The target is a MIP18 family-like domain-containing protein from Paenibacillaceae.

Target sequence: MNLEDRILTALEEVLDPEVGVNIVDLGLVYEVSADENGKVKIEMTLTIPECPLADEIVEQVKKTVSQLPGVKEVDVRLVWEPRWTPARMNDRAREEIRARMSAVE

Starting nanobody, numbered sequentially along the chain: QVQLVESGGGLVQAGGSLRLSCAASGFTVSEVGMAWFRRAPGKEREFVAAISASGGSTYYTDSVKGRFTISRDHAKNTVSLQMNSLRPEDTAVYYCARGFSEGPTIYEEFYDYWGQGTRVTVSA

Predicted complex (target, then binder):
């Protein structure tokens, strides 16, 4: 498994605090790249552009990825194009949301 | 049992004001994000305003910013929408919605309970 795949797997541990589902399953991670020197570039978005927790999410992404073997530097950029929509969620995110709605009952 | 009941709709002239109220039962309005959506005749339901569980974050669709205010009353367990400077395009059935989590969101997929709606008609 290459470094980029390991980064994506690790990012499944980072939850969106407004929704409570991981940022990979929500489709918030648009791009991950790593060069041969361990410099990592992550482009990601949020479900709303004016999220007050944006800085906290970005710092958690940096922290999580920086702990991986082979990573020397992490650059995280918030991007707003293309705009996120619920269509970007995968089936695991949809199942998680459904399960939480049922558990409230 | 979760229930949301909207009230306060009616007929008003353009430039006027209305205050909508959403009475919640079966949960406390400060536990989750709450929102108002609306459906104009012949159109799909659209987001209007949301407030976070803590009340620290509010979000409004662009067409209502500066005119509408979402708020909560913990003592009455209600969410309100103060609508000022009303325009004919604000004519719609307004729905109160309960989110499944703490954050405000603009997408219907994140709201699990809905009221039956209250009608607002704004005449020219």
């Amino acid at each position: 498994m290459n470094l980029e795949d390991r980064i994506l797997t690790a990012l499944e541990e980072v939850l969106d605090p407004e929704v409570g589902v991981n940022i990979v399953d929500l489709g918030l991670v648009y791009e991950v790249s790593a060069d041969e020197n361990g410099k990592v570039k992550i482009e990601m978005t949020l479900t709303i552009p004016e999220c007050p927790l944006a800085d906290e999410i970005v710092e958690q992404v940096k922290k999580t990825v920086s702990q991986l073997p082979g990573v020397k530097e992490v650059d995280v950029r918030l991007v707003w194009e293309p705009r996120w929509t619920p269509a970007r969620m995968n089936d695991r995110a949809r199942e998680e949301i459904r399960a939480r709605m049922s558990a409230v009952e | 049992q979760v229930q949301l009941v909207e009230s306060g709709g009616g007929l008003v002239q353009a430039g006027g004001s209305l205050r909508l109220s959403c009475a919640a039962s079966g949960f406390t309005v400060s536990e989750v994000g709450m929102a108002w959506f609306r459906r104009a005749p012949g159109k799909e339901r659209e987001f209007v305003a949301a407030i976070s569980a803590s009340g620290g974050s509010t979000y409004y669709t662009d067409s209502v910013k500066g005119r509408f205010t979402i708020s909560r009353d913990h003592a009455k367990n209600t969410v309100s929408l103060q609508m000022n400077s009303l325009r004919p395009e604000d004519t719609a059935v307004y729905y109160c919605a309960r989110g499944f989590s703490e954050g405000p969101t603009i997408y219907e997929e994140f709201y699990d309970y809905w009221g039956q709606g209250t009608r607002v008609t704004v005449s020219a």

All structures here are modeled, and every effect on binding is a prediction drawn from them, with nothing measured.

The first variant carries S101T in the binder's CDR3 loop, and its complex with the target is predicted to be looser than the starting design's. Threonine keeps serine's hydroxyl and adds a methyl group beside it. Neither design settles into a reliable position on the target, so there are no contacts to explain the difference. The starting design remains the current lead.

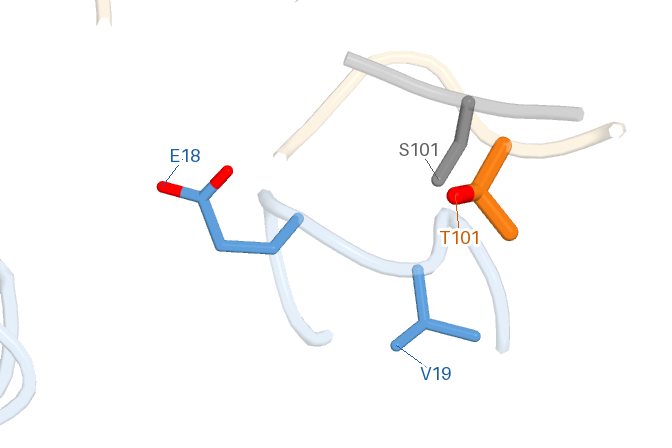
S101T, with the old side chain in gray, the new one in orange, and target residues E18 and V19 in blue. These views use one predicted model apiece and draw its polar contacts as dashes; the text follows the consensus of the predictions, so the two can differ.

D112P, further along CDR3, makes the nanobody a stronger predicted binder. The model now places it on the target with confidence, and P112 rests against the target's M101. The swap removes a negative charge and supplies a nonpolar ring, a reasonable partner for methionine. Proline also restricts the backbone, so it may help by steadying the loop. This variant becomes the current lead.

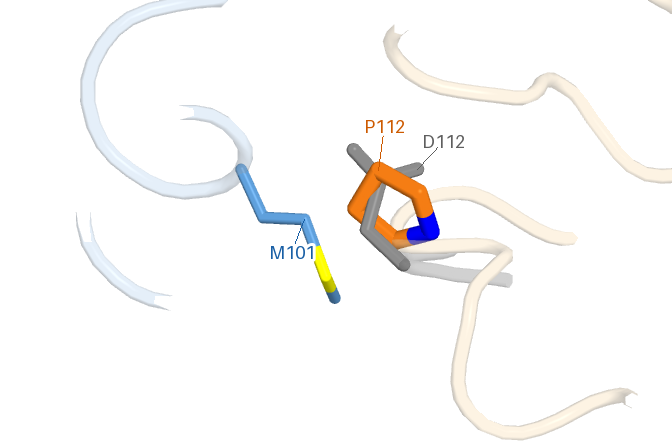
D112P on the binder, shown with target M101.

In silico, S101L and Y107L together should sharply lower affinity for the target. In the current lead, binder S101 hydrogen-bonds to the backbone of target E18, while binder Y107 bonds to the backbone of target W84 and lies against W84 and P86. With two leucines, there is no longer a dependable binding arrangement. A leucine side chain can make neither bond and lacks tyrosine's flat ring, though the damage cannot be divided between the swaps. Both are dropped.

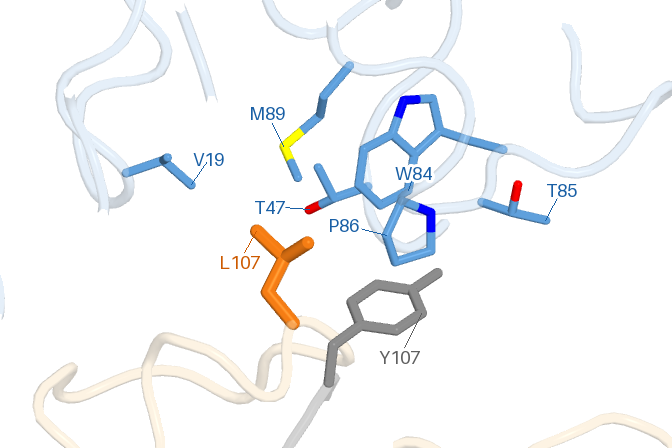
Y107L, with target residues including W84, T85 and P86.

The predicted effect of F110L on binding is strongly detrimental. The binder's F110, also in CDR3, sits among target W84, P86, M89 and I97, a nonpolar cluster well suited to an aromatic ring. With leucine there, the nanobody's placement becomes uncertain. The smaller side chain may be unable to span that cluster from this version of the loop, and the current lead stands.

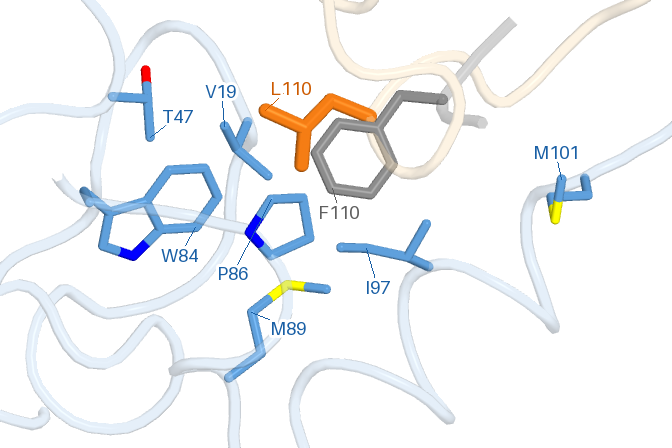
F110L, with target residues including W84, P86, M89 and I97.

With Y59G, in CDR2, the modeled complex is likely far looser than with the current lead. Binder Y59 hydrogen-bonds to target E18 and leans on target I48 and P52. Glycine removes the entire side chain and makes the backbone more flexible. Either change could explain why the variant finds no clear position on the target, and it is set aside.

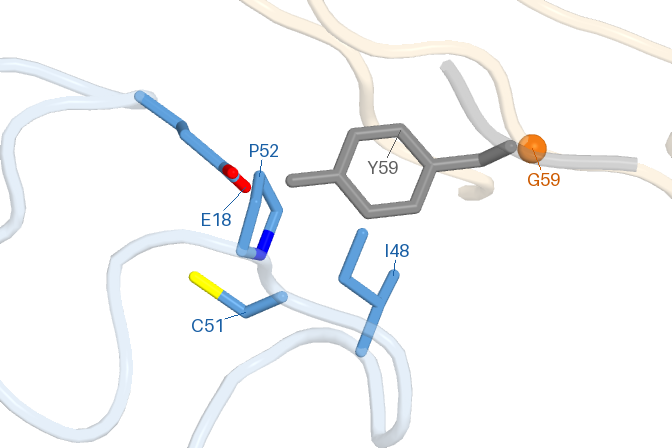
Y59G, shown with target E18, I48, C51 and P52.

Y59N, at the same position, leaves the nanobody a weaker predicted binder. The setback is smaller than with glycine, but the placement is again unreliable. Asparagine can form hydrogen bonds, yet it has neither tyrosine's reach toward target E18 nor a ring to lay against I48 and P52. Taken together, the two swaps suggest that this position benefits from a large side chain. Y59 stays.

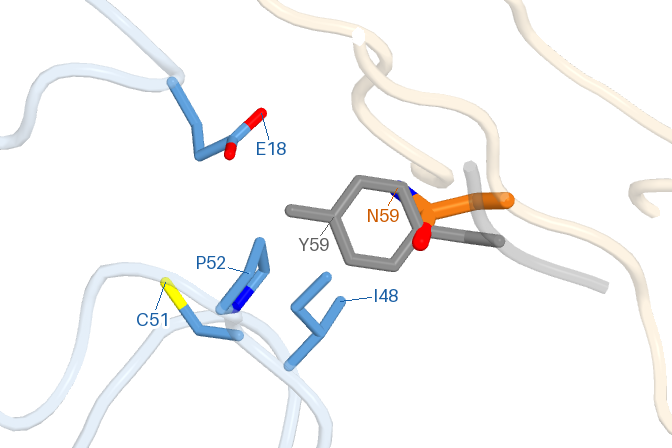
Y59N, shown with target E18, I48, C51 and P52.

In the model, pairing P104L with F110L should raise affinity for the target. Binder P104 only grazes target E18 and I48, whereas L104 presses against E18, I48 and P52 and hydrogen-bonds to E18 through its backbone. That makes chemical sense, since replacing proline frees a backbone NH. Next door, binder G103 gains a backbone-to-backbone bond with target E18. Binder L110 touches target I97 and M101, where phenylalanine reached W84, P86, M89 and I97.

F110L alone is predicted to be very damaging, so P104L probably supplies the gain, perhaps by reshaping the loop so that L110 can be accommodated. Both swaps pass into the current lead.

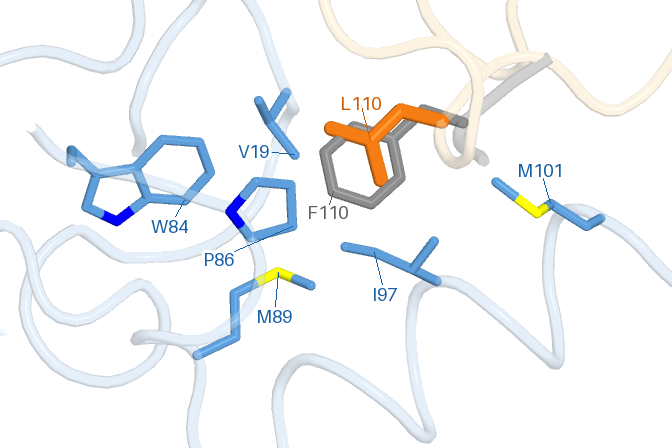
F110L in the variant that also carries P104L, with target residues including W84, P86, I97 and M101.

T28S and T105L together have a favorable effect on predicted binding. Position 28, in CDR1, makes no lasting contact with the target as either threonine or serine. Binder T105 has none either, but L105 reaches target V19, bringing two aliphatic side chains together. Meanwhile, binder L110 loses its contact with target M101. The new nonpolar contact is a plausible source of the gain, although neither swap is tested alone. Both are carried forward.

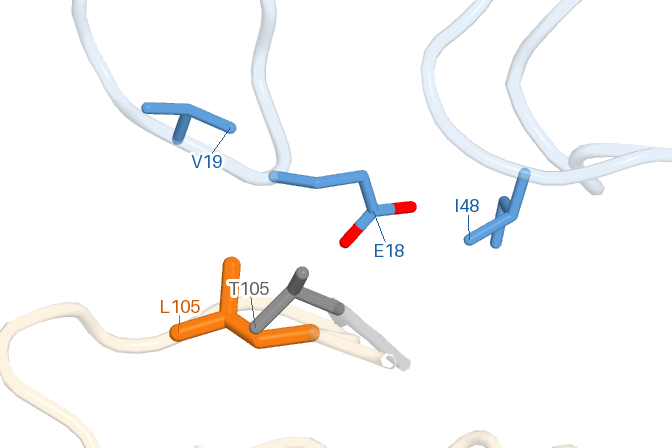
T105L, shown with target E18, V19 and I48.

The complex bearing F100W and G103Y is predicted to be much looser than the current lead's. Binder F100 nestles among target V19, I97, R100 and M101. The larger W100 touches V19, G20 and R100, giving up the helix residues I97 and M101. Binder Y103 lies against target P17, E18 and L53, where glycine only brushed the first two.

Elsewhere, binder Y107 picks up target T47, but binder R98 loses target V104, and both S101 and L104 lose their hydrogen bonds to target E18. The added bulk seems to shift the loop, trading well-placed interactions for less useful ones. Neither swap is kept.

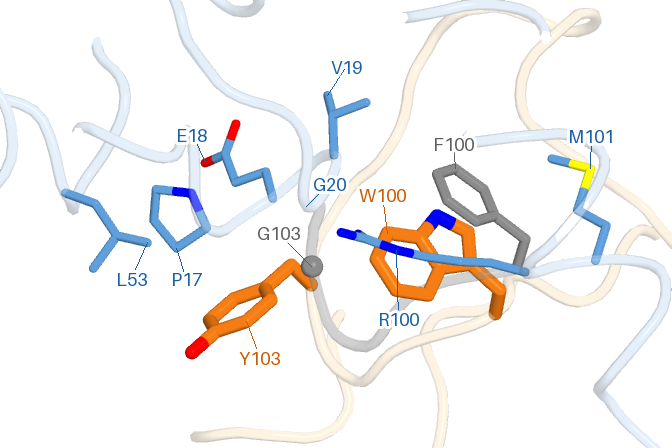
F100W and G103Y, with target residues including P17, E18, V19, L53 and R100.

G99S, L104M and Y107F together make the nanobody a stronger binder in the model. Position 99 has no steady contact before or after. Binder M104 does what leucine did, keeping the backbone bond to target E18 and the contacts with E18, I48 and P52. Binder F107 gives up tyrosine's hydrogen bond to the backbone of target W84 but still covers W84, T85 and P86, which suggests that the hydroxyl is dispensable.

Nearby, binder L105 adds a contact with target E18, and binder F100 loses one with target V19. These small shifts do not clearly explain the gain or single out one swap. All three join the current lead.

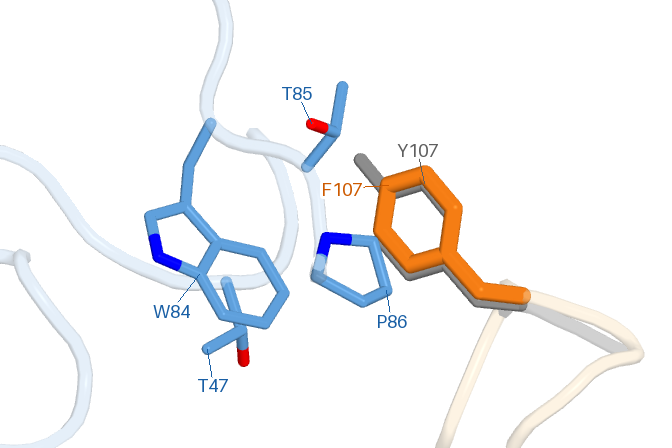
Y107F, shown with target T47, W84, T85 and P86.

In silico, the combination of G103Y, L105V and E109M should greatly reduce affinity. In the current lead, binder G103 skims target P17 and E18, L105 meets target E18 and V19, and E109 rests on target P86. The variant has no trustworthy bound structure to compare with these. Valine shortens the reach at 105, and methionine removes a charge at 109. G103Y has now appeared in two poor variants, which makes it a suspect without isolating it. The current lead is unchanged.

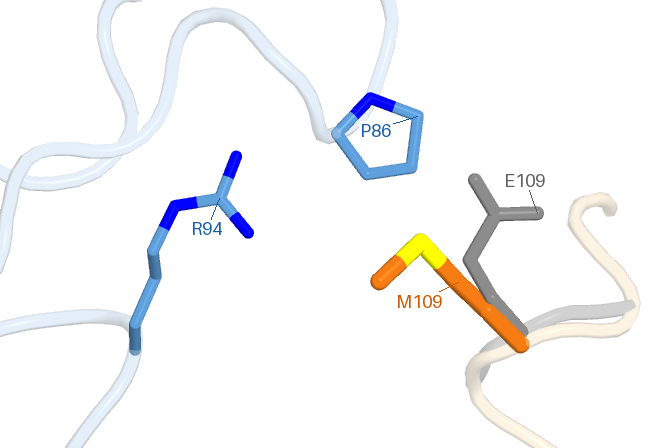
E109M, shown with target P86 and R94.

The computed effect of R98L, G103W and E109V on binding is severely detrimental. The nanobody no longer takes up a definite position on the target. Shorter side chains may fail to preserve the contacts of binder R98 with target V104 and of binder E109 with target P86. Tryptophan at 103 also puts the largest side chain where glycine had none, beside target P17 and E18, and could crowd the loop or alter its bend. All three swaps are discarded.

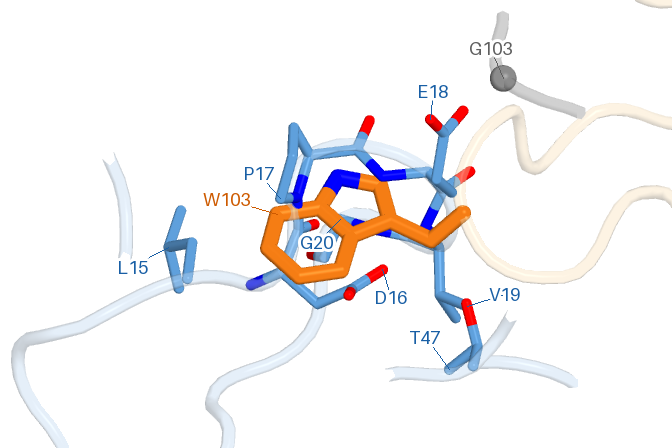
G103W, laid onto the earlier design's pose, with target residues including D16, P17, E18 and V19.

With R98M and F107L, the complex is expected to be far looser than with the current lead. Binder R98 had been touching target V104, and binder F107 had covered target W84, T85 and P86, but the variant cannot be placed reliably. Both variants with leucine at 107 fare badly, consistent with a preference for a flat ring against tryptophan and proline, though each carries a second swap. R98 and F107 stay.

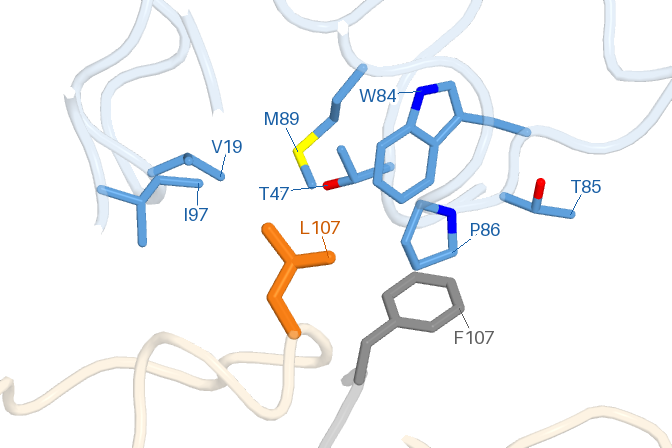
F107L, with target residues including W84, T85, P86 and M89.

R98I and F100P leave the nanobody a much weaker predicted binder. I98 loses arginine's contact with target V104. Binder P100 touches target R100 and V104 but misses I97 and M101, the nonpolar partners of the phenylalanine ring. Binder L110 gains a contact with target M89, and binder Y113 gains a hydrogen bond to the backbone of target M101, but these apparently cannot make up for the poorer coverage of the helix. The pair is not kept.

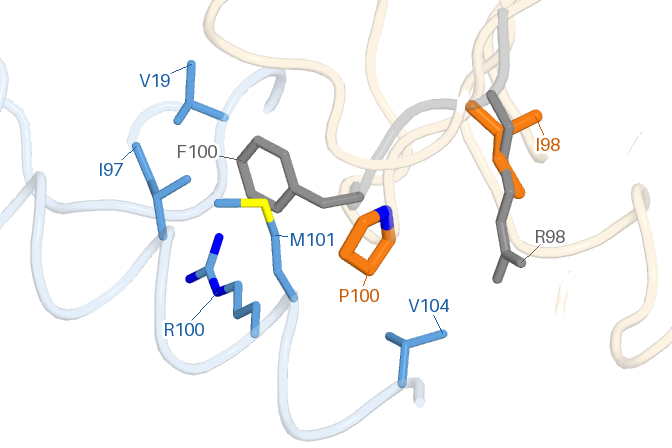
F100P and R98I, shown with target V19, I97, R100, M101 and V104.

According to the model, F100Y with L105T should lower affinity steeply. Binder Y100 keeps the ring's contacts with target I97, R100 and M101, and it also touches target V19 and hydrogen-bonds to its backbone. Binder T105, however, loses leucine's hold on target E18 and V19. This mirrors the earlier gain that came with T105L and points toward position 105, although the cost of burying a new hydroxyl at 100 could contribute too. An extra hydrogen bond does not guarantee a better design, and the current lead stands.

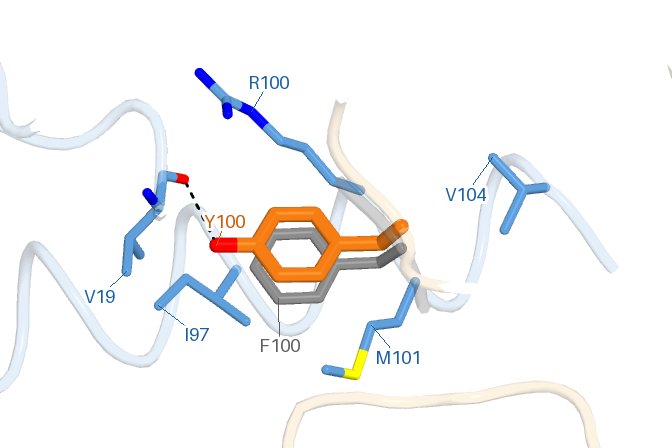
F100Y, shown with target V19, I97, R100, M101 and V104.

R98Q and F100M have a detrimental effect on predicted binding. Q98 does not maintain arginine's contact with target V104, while binder M100 meets the same target residues as phenylalanine: I97, R100 and M101. Binder S101 gains a contact with target V19, and binder L110 gains one with target I97. Methionine's ability to cover the helix may be why this loss is milder than in the other variants that change position 100. Neither swap is adopted.

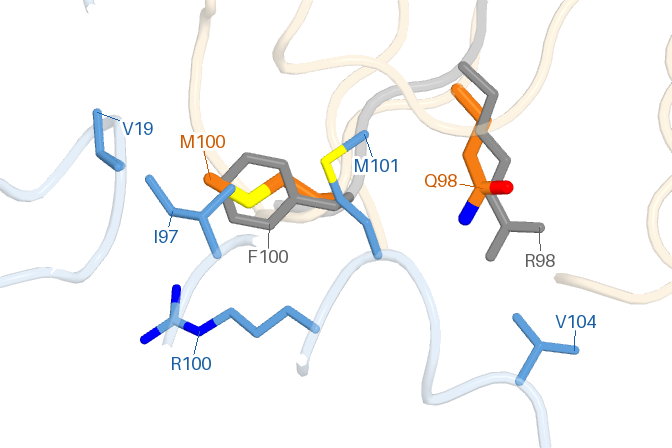
F100M and R98Q, shown with target V19, I97, R100, M101 and V104.

The modeled complex bearing G103R and L105Y is likely much looser than the current lead's. The light touch of binder G103 on target P17 and E18, and the fit of binder L105 against target E18 and V19, give way to an uncertain placement. Both swaps add bulk beside the same short target loop, so crowding is a reasonable guess, but there are no reliable contacts to confirm it. Both are dropped.

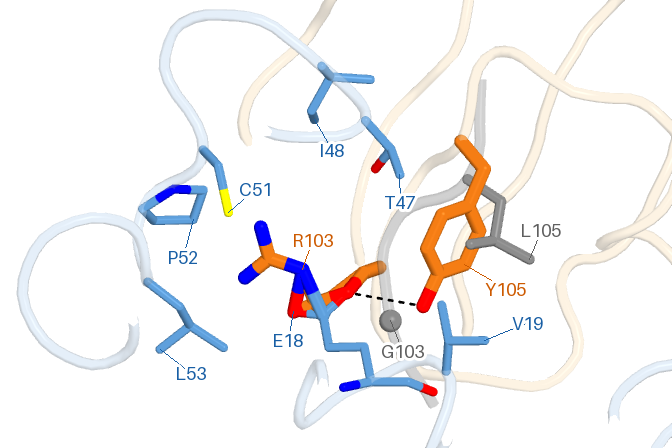
L105Y and G103R, with target residues including E18, V19, I48 and P52.

The best design overall is the one reached with G99S, L104M and Y107F. Relative to the start it carries T28S, G99S, P104M, T105L, Y107F, F110L and D112P. It is predicted to bind far better than the starting nanobody, and its interface is modeled with confidence.

Final sequence: QVQLVESGGGLVQAGGSLRLSCAASGFSVSEVGMAWFRRAPGKEREFVAAISASGGSTYYTDSVKGRFTISRDHAKNTVSLQMNSLRPEDTAVYYCARSFSEGMLIFEELYPYWGQGTRVTVSA

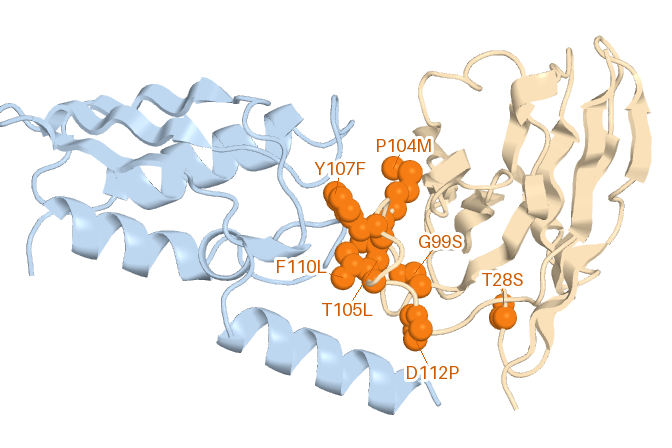
The whole final complex, with the target in pale blue, the binder in pale orange, and the side chains that differ from the start as orange spheres.

For this target, the predictions favor a largely nonpolar CDR3 surface, anchored by hydrogen bonds to target E18. Those bonds come from the binder's small, polar S101 and from the backbone at 104, where leucine or methionine also reaches target I48 and P52. Leucine at binder 105 covers target V19. Binder I106 adds to the contact with target I48, and the large ring of Y59 in CDR2 lies against target I48 and P49.

Two other patches favor aromatic rings with support around them. Phenylalanine or tyrosine at binder 107 covers target W84 to P86, with binder E109 and L110 also touching P86. On the target helix, binder F100 meets I97, R100 and M101, binder P112 rests on M101, and binder R98 and Y113 reach V104.

The predictions argue against shrinking the binder's Y59, putting leucine at 107, or returning to threonine at 105 or aspartate at 112. They also favor keeping R98, F100, S101 and G103, since every variant that replaces one of them does worse, though mostly alongside other swaps. Leucine at 110 calls for care: it is tolerated here only once the proline at 104 is gone.